# A nanobody against PilZ, mutation by mutation

The starting design was a 125-residue nanobody, modelled with its CDR2 and CDR3 loops against the pilus assembly protein PilZ from Gammaproteobacteria.

Target sequence: MSELRKSQRTMLKCRMRVTHTEIGQIEVKSRDISDGGIFLMTDEFELPPIGSILEGQVQGMMDDAPIIKMEIVRVEADGVGLRFILDDKDSD

Starting nanobody: QVQLQESGGGLVQPGGSLRLSCAASGLTSSINTMGWFRQAPGKEREFVAMIMLLLGIIDYADSVKGRFTISRDNGKNTVYLQMDSLKPEDTAVYYCAAKYTIKGLGNGAEEYESWGQGTQVTVSS

Computed backbone of the complex, before any changes:
């Protein structure tokens, strides 16, 4: 018996500012989140391909929310799944 | 394991304000989310607010939206709960809590793995 996913997903609707050199800065909404990643609804925007790294920042909640690097790992018709870039040792 | 210590509770008149603090110590780099819960006499412990530290994602119980604000100190593992426009119904012991993985957002107290001792907030007319 196999499972489709190991990580649990939580439905979450929040606004995200996403930045990338090829797309500039856009605002999208999330669909769900897990410990390792987030799904963003991007159906009105053309995004870079799988493997591209974006910067994301939650809007309208914390005044100085962190900017987080994320990698596109899955593309669906209405959005993209991204994993958080959380390397333990790769800081400098 | 982390250790959580609340402070800032007390007695305040209706319409007043109070700020709670929760300082985390120990293996604090493993914390995913910090939150506030409260328990009034004769009631079950209920969710108040939370902040997911990685992204700064915040959620509130409907009963406190617009009156309470959760925030954090980036230089330390301290979260705050600013409570404005306090009502007698806000009287409770307020607990700080932490969880190390995201399993859900909102009022799942059983998802939180570390708890403080609680601080009493009393709003009396």
């Amino acid at each position: 018996m196999s499972e489709l996913r190991k990580s649990q997903r939580t439905m979450l609707k929040c606004r995200m500012r996403v930045t990338h050199t090829e797309i500039g800065q856009i605002e999208v909404k999330s669909r769900d989140i897990s410990d390792g990643g987030i799904f963003l609804m991007t159906d009105e925007f053309e995004l870079p391909p799988i493997g591209s790294i974006l910067e994301g920042q939650v809007q309208g909640m914390m005044d100085d929310a962190p900017i987080i690097k994320m990698e596109i790992v899955r593309v669906e018709a209405d959005g993209v799944g991204l994993r958080f870039i959380l390397d333990d040792k790769d800081s400098d | 394991q982390v250790q959580l210590q609340e402070s800032g509770g007390g007695l305040v008149q209706p319409g007043g304000s109070l700020r709670l603090s929760c300082a985390a110590s120990g293996l604090t780099s493993s914390i995913n989310t910090m939150g506030w819960f409260r328990q009034a006499p004769g009631k079950e412990r209920e969710f108040v607010a939370m902040i997911m530290l990685l992204l700064g994602i915040i959620d509130y119980a409907d009963s406190v939206k617009g009156r309470f604000t959760i925030s954090r100190d980036n230089g330390k593992n301290t979260v705050y709960l600013q409570m404005d426009s306090l009502k007698p119904e806000d009287t409770a012991v307020y607990y700080c809590a932490a969880k190390y993985t995201i399993k859900g957002l909102g009022n799942g107290a059983e998802e939180y793995e570390s708890w403080g001792q609680g601080t009493q907030v009393t709003v009396s007319s």

With residues numbered sequentially along each chain, let's see how it sat. In CDR2, L54 and L55 rested against the target's I68 and F84, and L54 also reached L86. Binder I57 lay against target L12, V58 and M61, binder M52 met target I33, and binder I58 and framework R72 flanked target M62. In CDR3, I102 covered target I33, S34 and D35, with a backbone hydrogen bond to D35, while L105 leaned on target T10 and L12.

All the structures and binding effects we will discuss came from prediction, and none was measured. Each variant was built on the running best and compared with it.

## T101K

T101K, in CDR3, was predicted to bind worse. The threonine had only grazed target D35, whereas lysine lay against it. Opposite charges look attractive, but no salt bridge appeared, and the closer contact did not explain the loss.

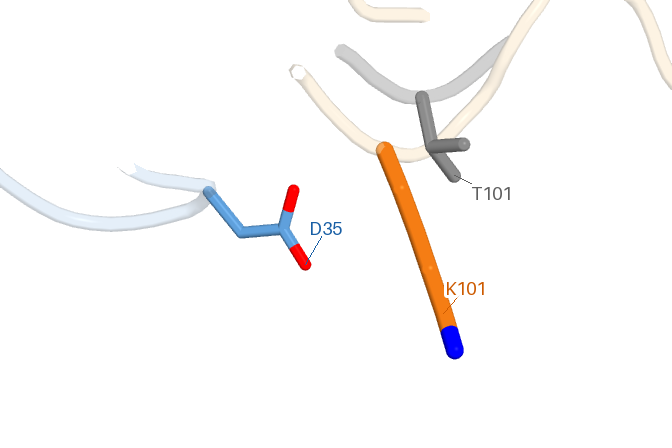
T101K beside target D35, with the old side chain gray, the new one orange and target residues blue. Each close-up shows one of several predicted models, with close polar atoms joined by dashes; the text follows the consensus of the predictions, so the two can differ.

## G56N

G56N, in CDR2, came out far behind in the prediction. The glycine had skimmed the target loop residues M61, M62 and P66; with asparagine, the model could not place the nanobody reliably. Perhaps this spot needed glycine's small size or backbone freedom.

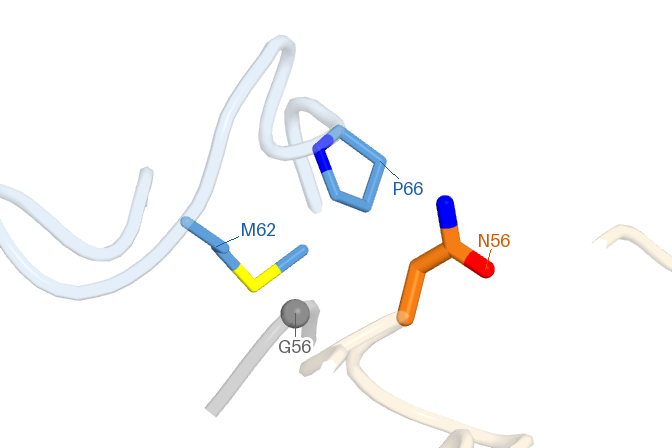
G56N with target M62 and P66.

## N107R

N107R, in CDR3, was predicted to bind better and became the running best. Neither side chain touched the target consistently. Nearby, however, binder I102 and G104 gained backbone hydrogen bonds to target T10, and binder K103 settled against target Q8. The arginine may have helped indirectly, by changing how the loop sat.

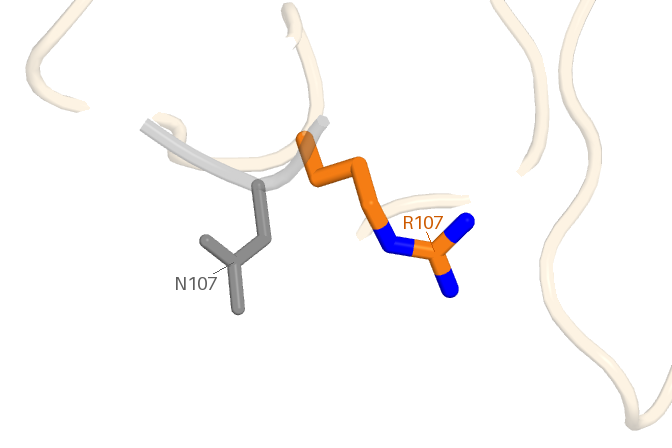
N107R, with no target residue close enough to draw.

## I102L

I102L left predicted binding about the same, so the running best stood. Leucine kept the contacts with target I33, S34 and D35, including the backbone bond to D35. The bond to target T10 disappeared, as did one between binder N32 and target D35, while binder L105 gained contact with target L12. This CDR3 site seemed tolerant of a differently branched aliphatic residue.

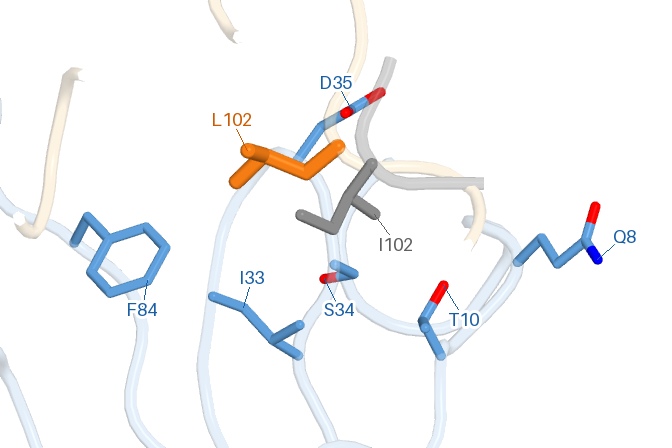
I102L with target Q8, T10, I33, S34, D35 and F84.

## I57L

I57L was less likely to bind, by the model. Leucine retained target L12, V58 and M61 and added C14. But the hydrogen bonds from binder N32 to target D35 and from binder I102 to target T10 were lost, suggesting that a small change of shape in CDR2 could be felt across the interface.

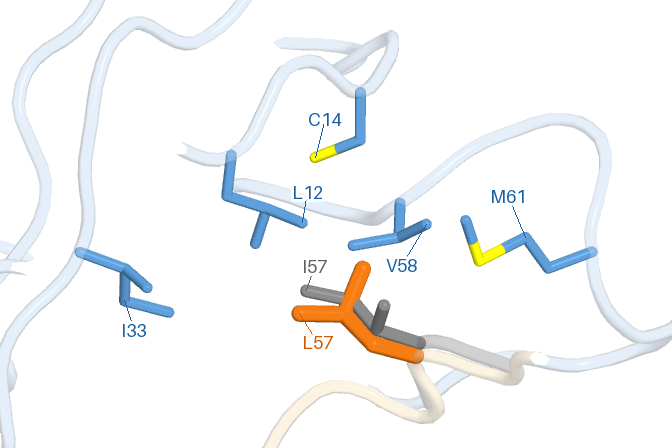
I57L with target L12, C14, I33, V58 and M61.

## M52I + I102V

M52I + I102V came out ahead in the prediction and became the running best, with N107R retained. In CDR2, methionine had by now only brushed target I33, and isoleucine made no lasting contact. In CDR3, valine still covered target I33, S34 and D35, keeping the backbone bond to D35 but losing that to T10. Binder T101 gained a hydrogen bond to D35 as binder N32 lost its own. Neither mutation was tested alone, so we can credit only the pair.

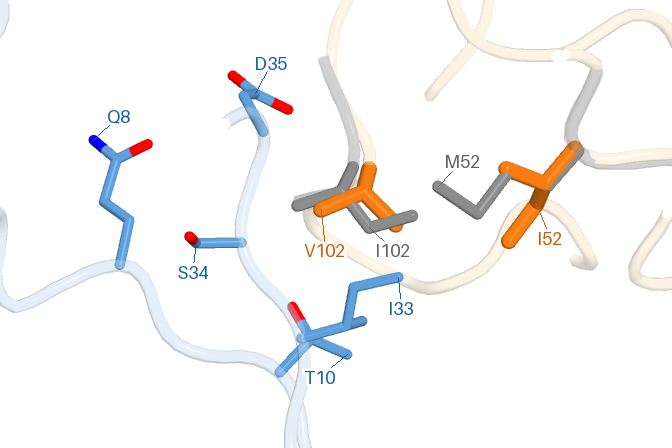
M52I + I102V with target Q8, T10, I33, S34 and D35.

## L55D

L55D was predicted to bind far worse. Leucine had nestled against I68 and F84 on the target's strands, and aspartate left no trustworthy pose. The likely problem was trading a hydrophobic contact for a charge, which is costly to remove from water.

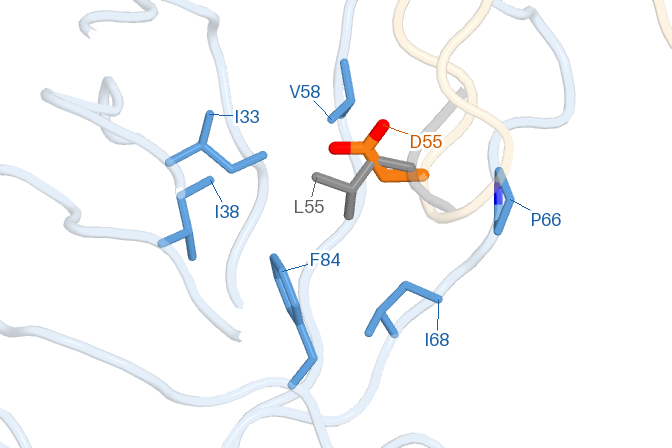
L55D laid onto the earlier design's pose, with target I33, I38, V58, P66, I68 and F84.

## G56K

With G56K, the nanobody was much less likely to bind, by the model. Glycine's light contact with target M61, M62 and P66 again gave way to an uncertain placement. Asparagine and lysine differ in length and charge, so their shared result pointed toward a need for glycine itself.

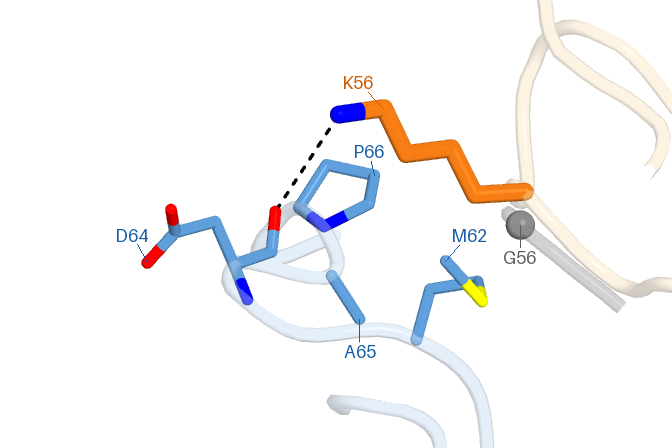
G56K with target M62, D64, A65 and P66.

## L54F + L105M

L54F + L105M came out behind in the prediction. Phenylalanine met the same target residues as leucine, I68, F84 and L86, and methionine kept the CDR3 contact with target T10. Binder L55 additionally reached target I33. These contacts did not explain the decline, and neither mutation could be singled out.

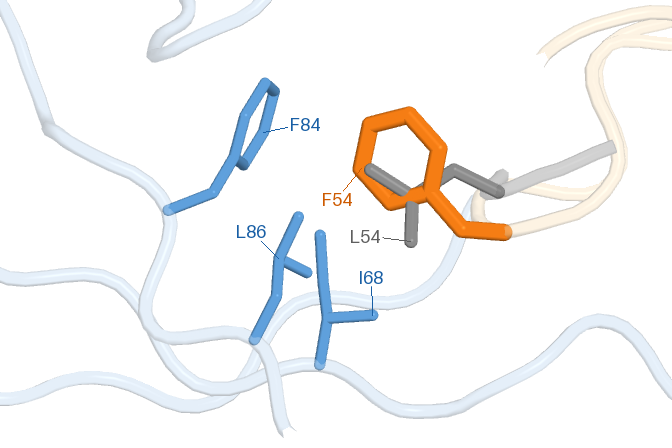
L54F with target I68, F84 and L86.

## I57L, revisited

I57L, now alongside M52I + I102V, was again predicted to bind worse. Leucine kept target L12 and M61 and gained C14, but let go of V58. Binder L55 also traded target I68 for I33. Two backgrounds thus suggested that isoleucine's branching suited this hydrophobic surface better.

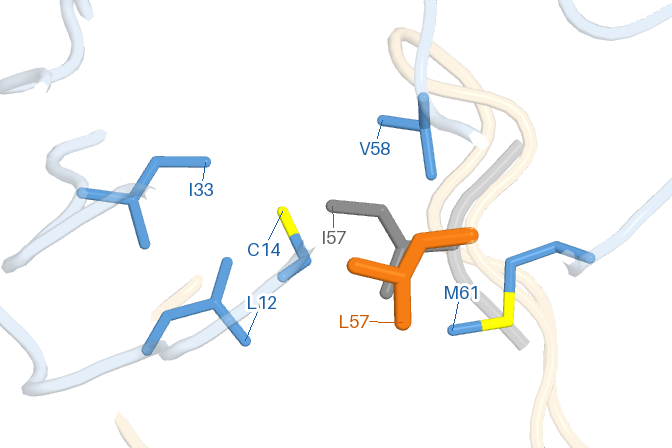
I57L with target L12, C14, I33, V58 and M61.

## K103S

K103S, in CDR3, fell behind in the prediction. Both residues made only glancing contact with target Q8 and T10, and serine also brushed D35. Lysine's charge or reach may have mattered, but such faint contacts could not settle the question.

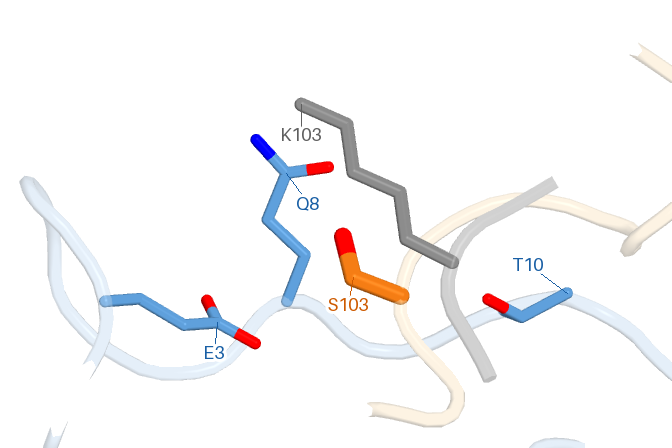
K103S with target E3, Q8 and T10.

## L55S

L55S was far less likely to bind, by the model. Where leucine had engaged target I68 and F84, serine yielded no dependable pose. Because serine is neutral, charge alone could not account for both results here. Losing leucine's hydrophobic bulk was the more plausible common cause.

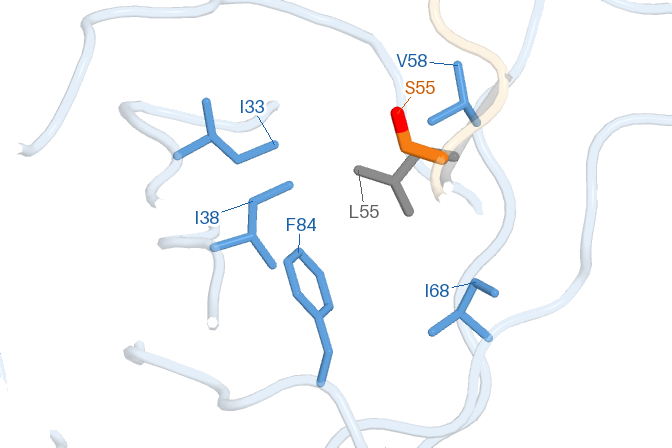
L55S laid onto the earlier design's pose, with target I33, I38, V58, I68 and F84.

## I58W

The CDR2 mutation I58W was predicted to bind much worse. Isoleucine had rested on target M62, while tryptophan lay on M61 instead, and binder L55 moved from target I68 to I33. The large ring may have unsettled the neighboring hydrophobic fit.

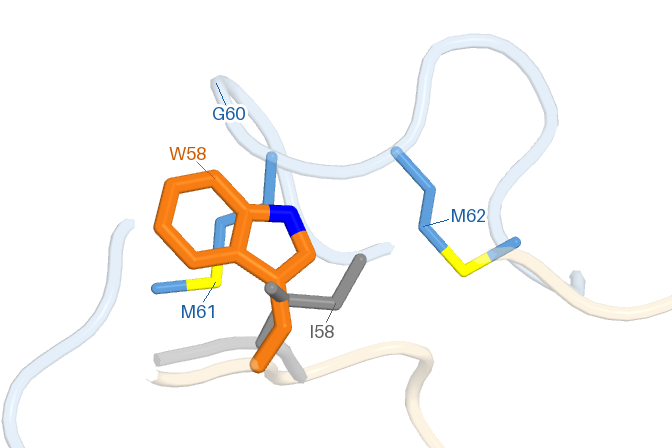
I58W with target G60, M61 and M62.

## L54I + I58V

L54I + I58V came out behind in the prediction. At binder position 54, isoleucine kept target I68 and F84 but lost L86. At binder position 58, valine touched target M61 as well as M62. Binder I51 also reached target M62, and binder L55 reached target V58. Losing L86 might have outweighed those gains, though the mutations were not separated.

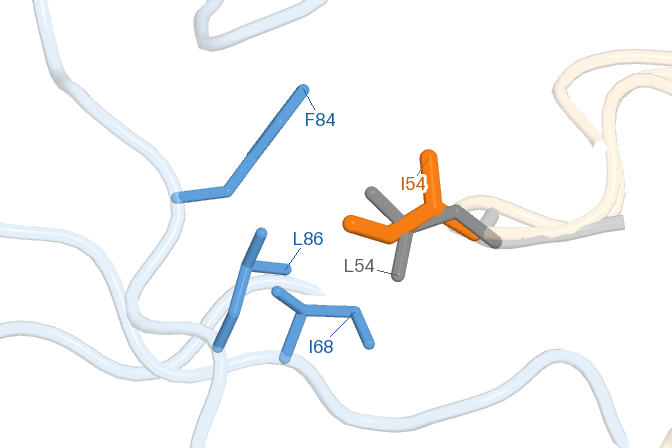
L54I with target I68, F84 and L86.

## G104I

G104I, in CDR3, was predicted to bind worse. Glycine had sat lightly by target T10; isoleucine instead lay against D35 and made a backbone hydrogen bond to it, and the pose shifted. Binder I51, K103 and L105 gained contacts with target M62, D35 and I33, respectively. But binder L54 lost target F84, V102 lost target I33, and T101 lost its bond to D35. Accommodating the side chain apparently cost more than it returned.

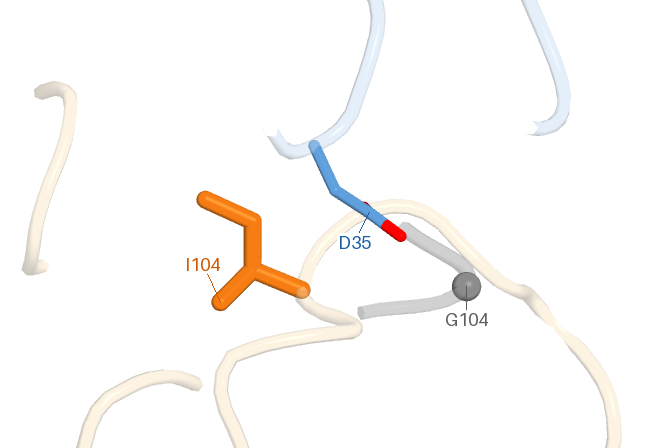
G104I beside target D35, with the old binder laid onto the new pose.

## N32K

N32K, in CDR1, was predicted to bind better and became the running best. Asparagine and lysine both made only marginal contact with target D35. A positive charge near that aspartate could help at a distance, but the contacts themselves did not explain the gain.

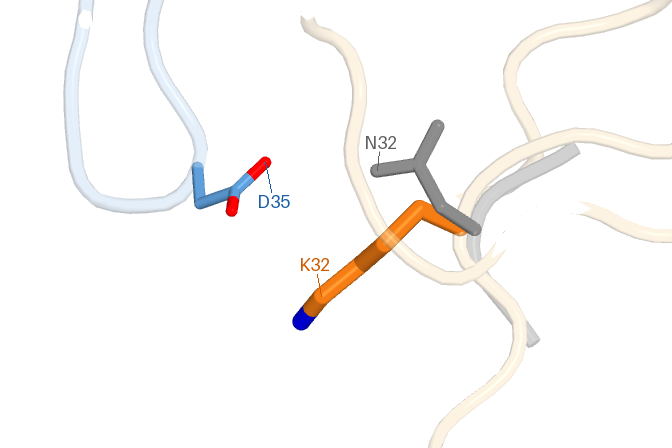
N32K beside target D35.

## The final design

The best design overall carried N32K + M52I + I102V + N107R. It was predicted to bind far better than the start, with a confidently modelled interface.

Final nanobody: QVQLQESGGGLVQPGGSLRLSCAASGLTSSIKTMGWFRQAPGKEREFVAMIILLLGIIDYADSVKGRFTISRDNGKNTVYLQMDSLKPEDTAVYYCAAKYTVKGLGRGAEEYESWGQGTQVTVSS

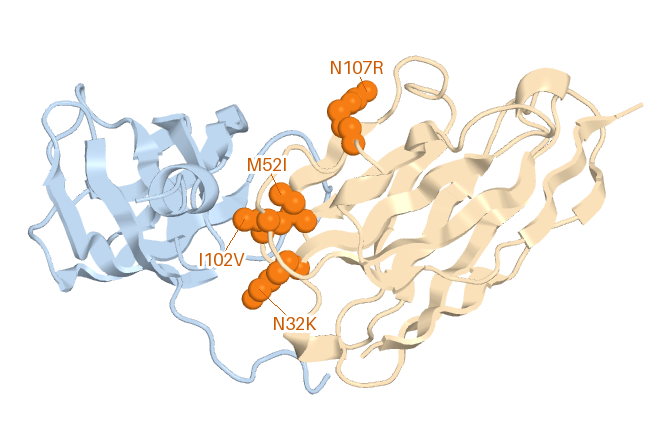
The whole final complex, with the target pale blue, the binder pale orange and side chains that differ from the start as orange spheres.

## What this target wants

The predictions favored a closely fitted aliphatic CDR2. That meant leucines at binder positions 54 and 55 against target I68 and F84, with L54 reaching target L86, and isoleucine at 57 against target L12, C14, V58 and M61. Binder I58 and R72 held target M62, and position 56 did best as glycine.

In CDR3, they favored a modest aliphatic residue at 102, covering target I33, S34 and D35 and bonding to D35 through the backbone. Around it, binder T101 hydrogen-bonded to target D35, K103 met target Q8, and G104 made a backbone bond to target T10. Positive residues helped at the binder's peripheral positions 32 and 107, though lysine at 101 did not.

The predictions weighed most heavily against polar residues at binder position 55, replacing glycine 56, and tryptophan at 58. They also disfavored leucine at 57, serine at 103 and isoleucine at 104. On this surface, an added contact was often less useful than preserving the fit already there.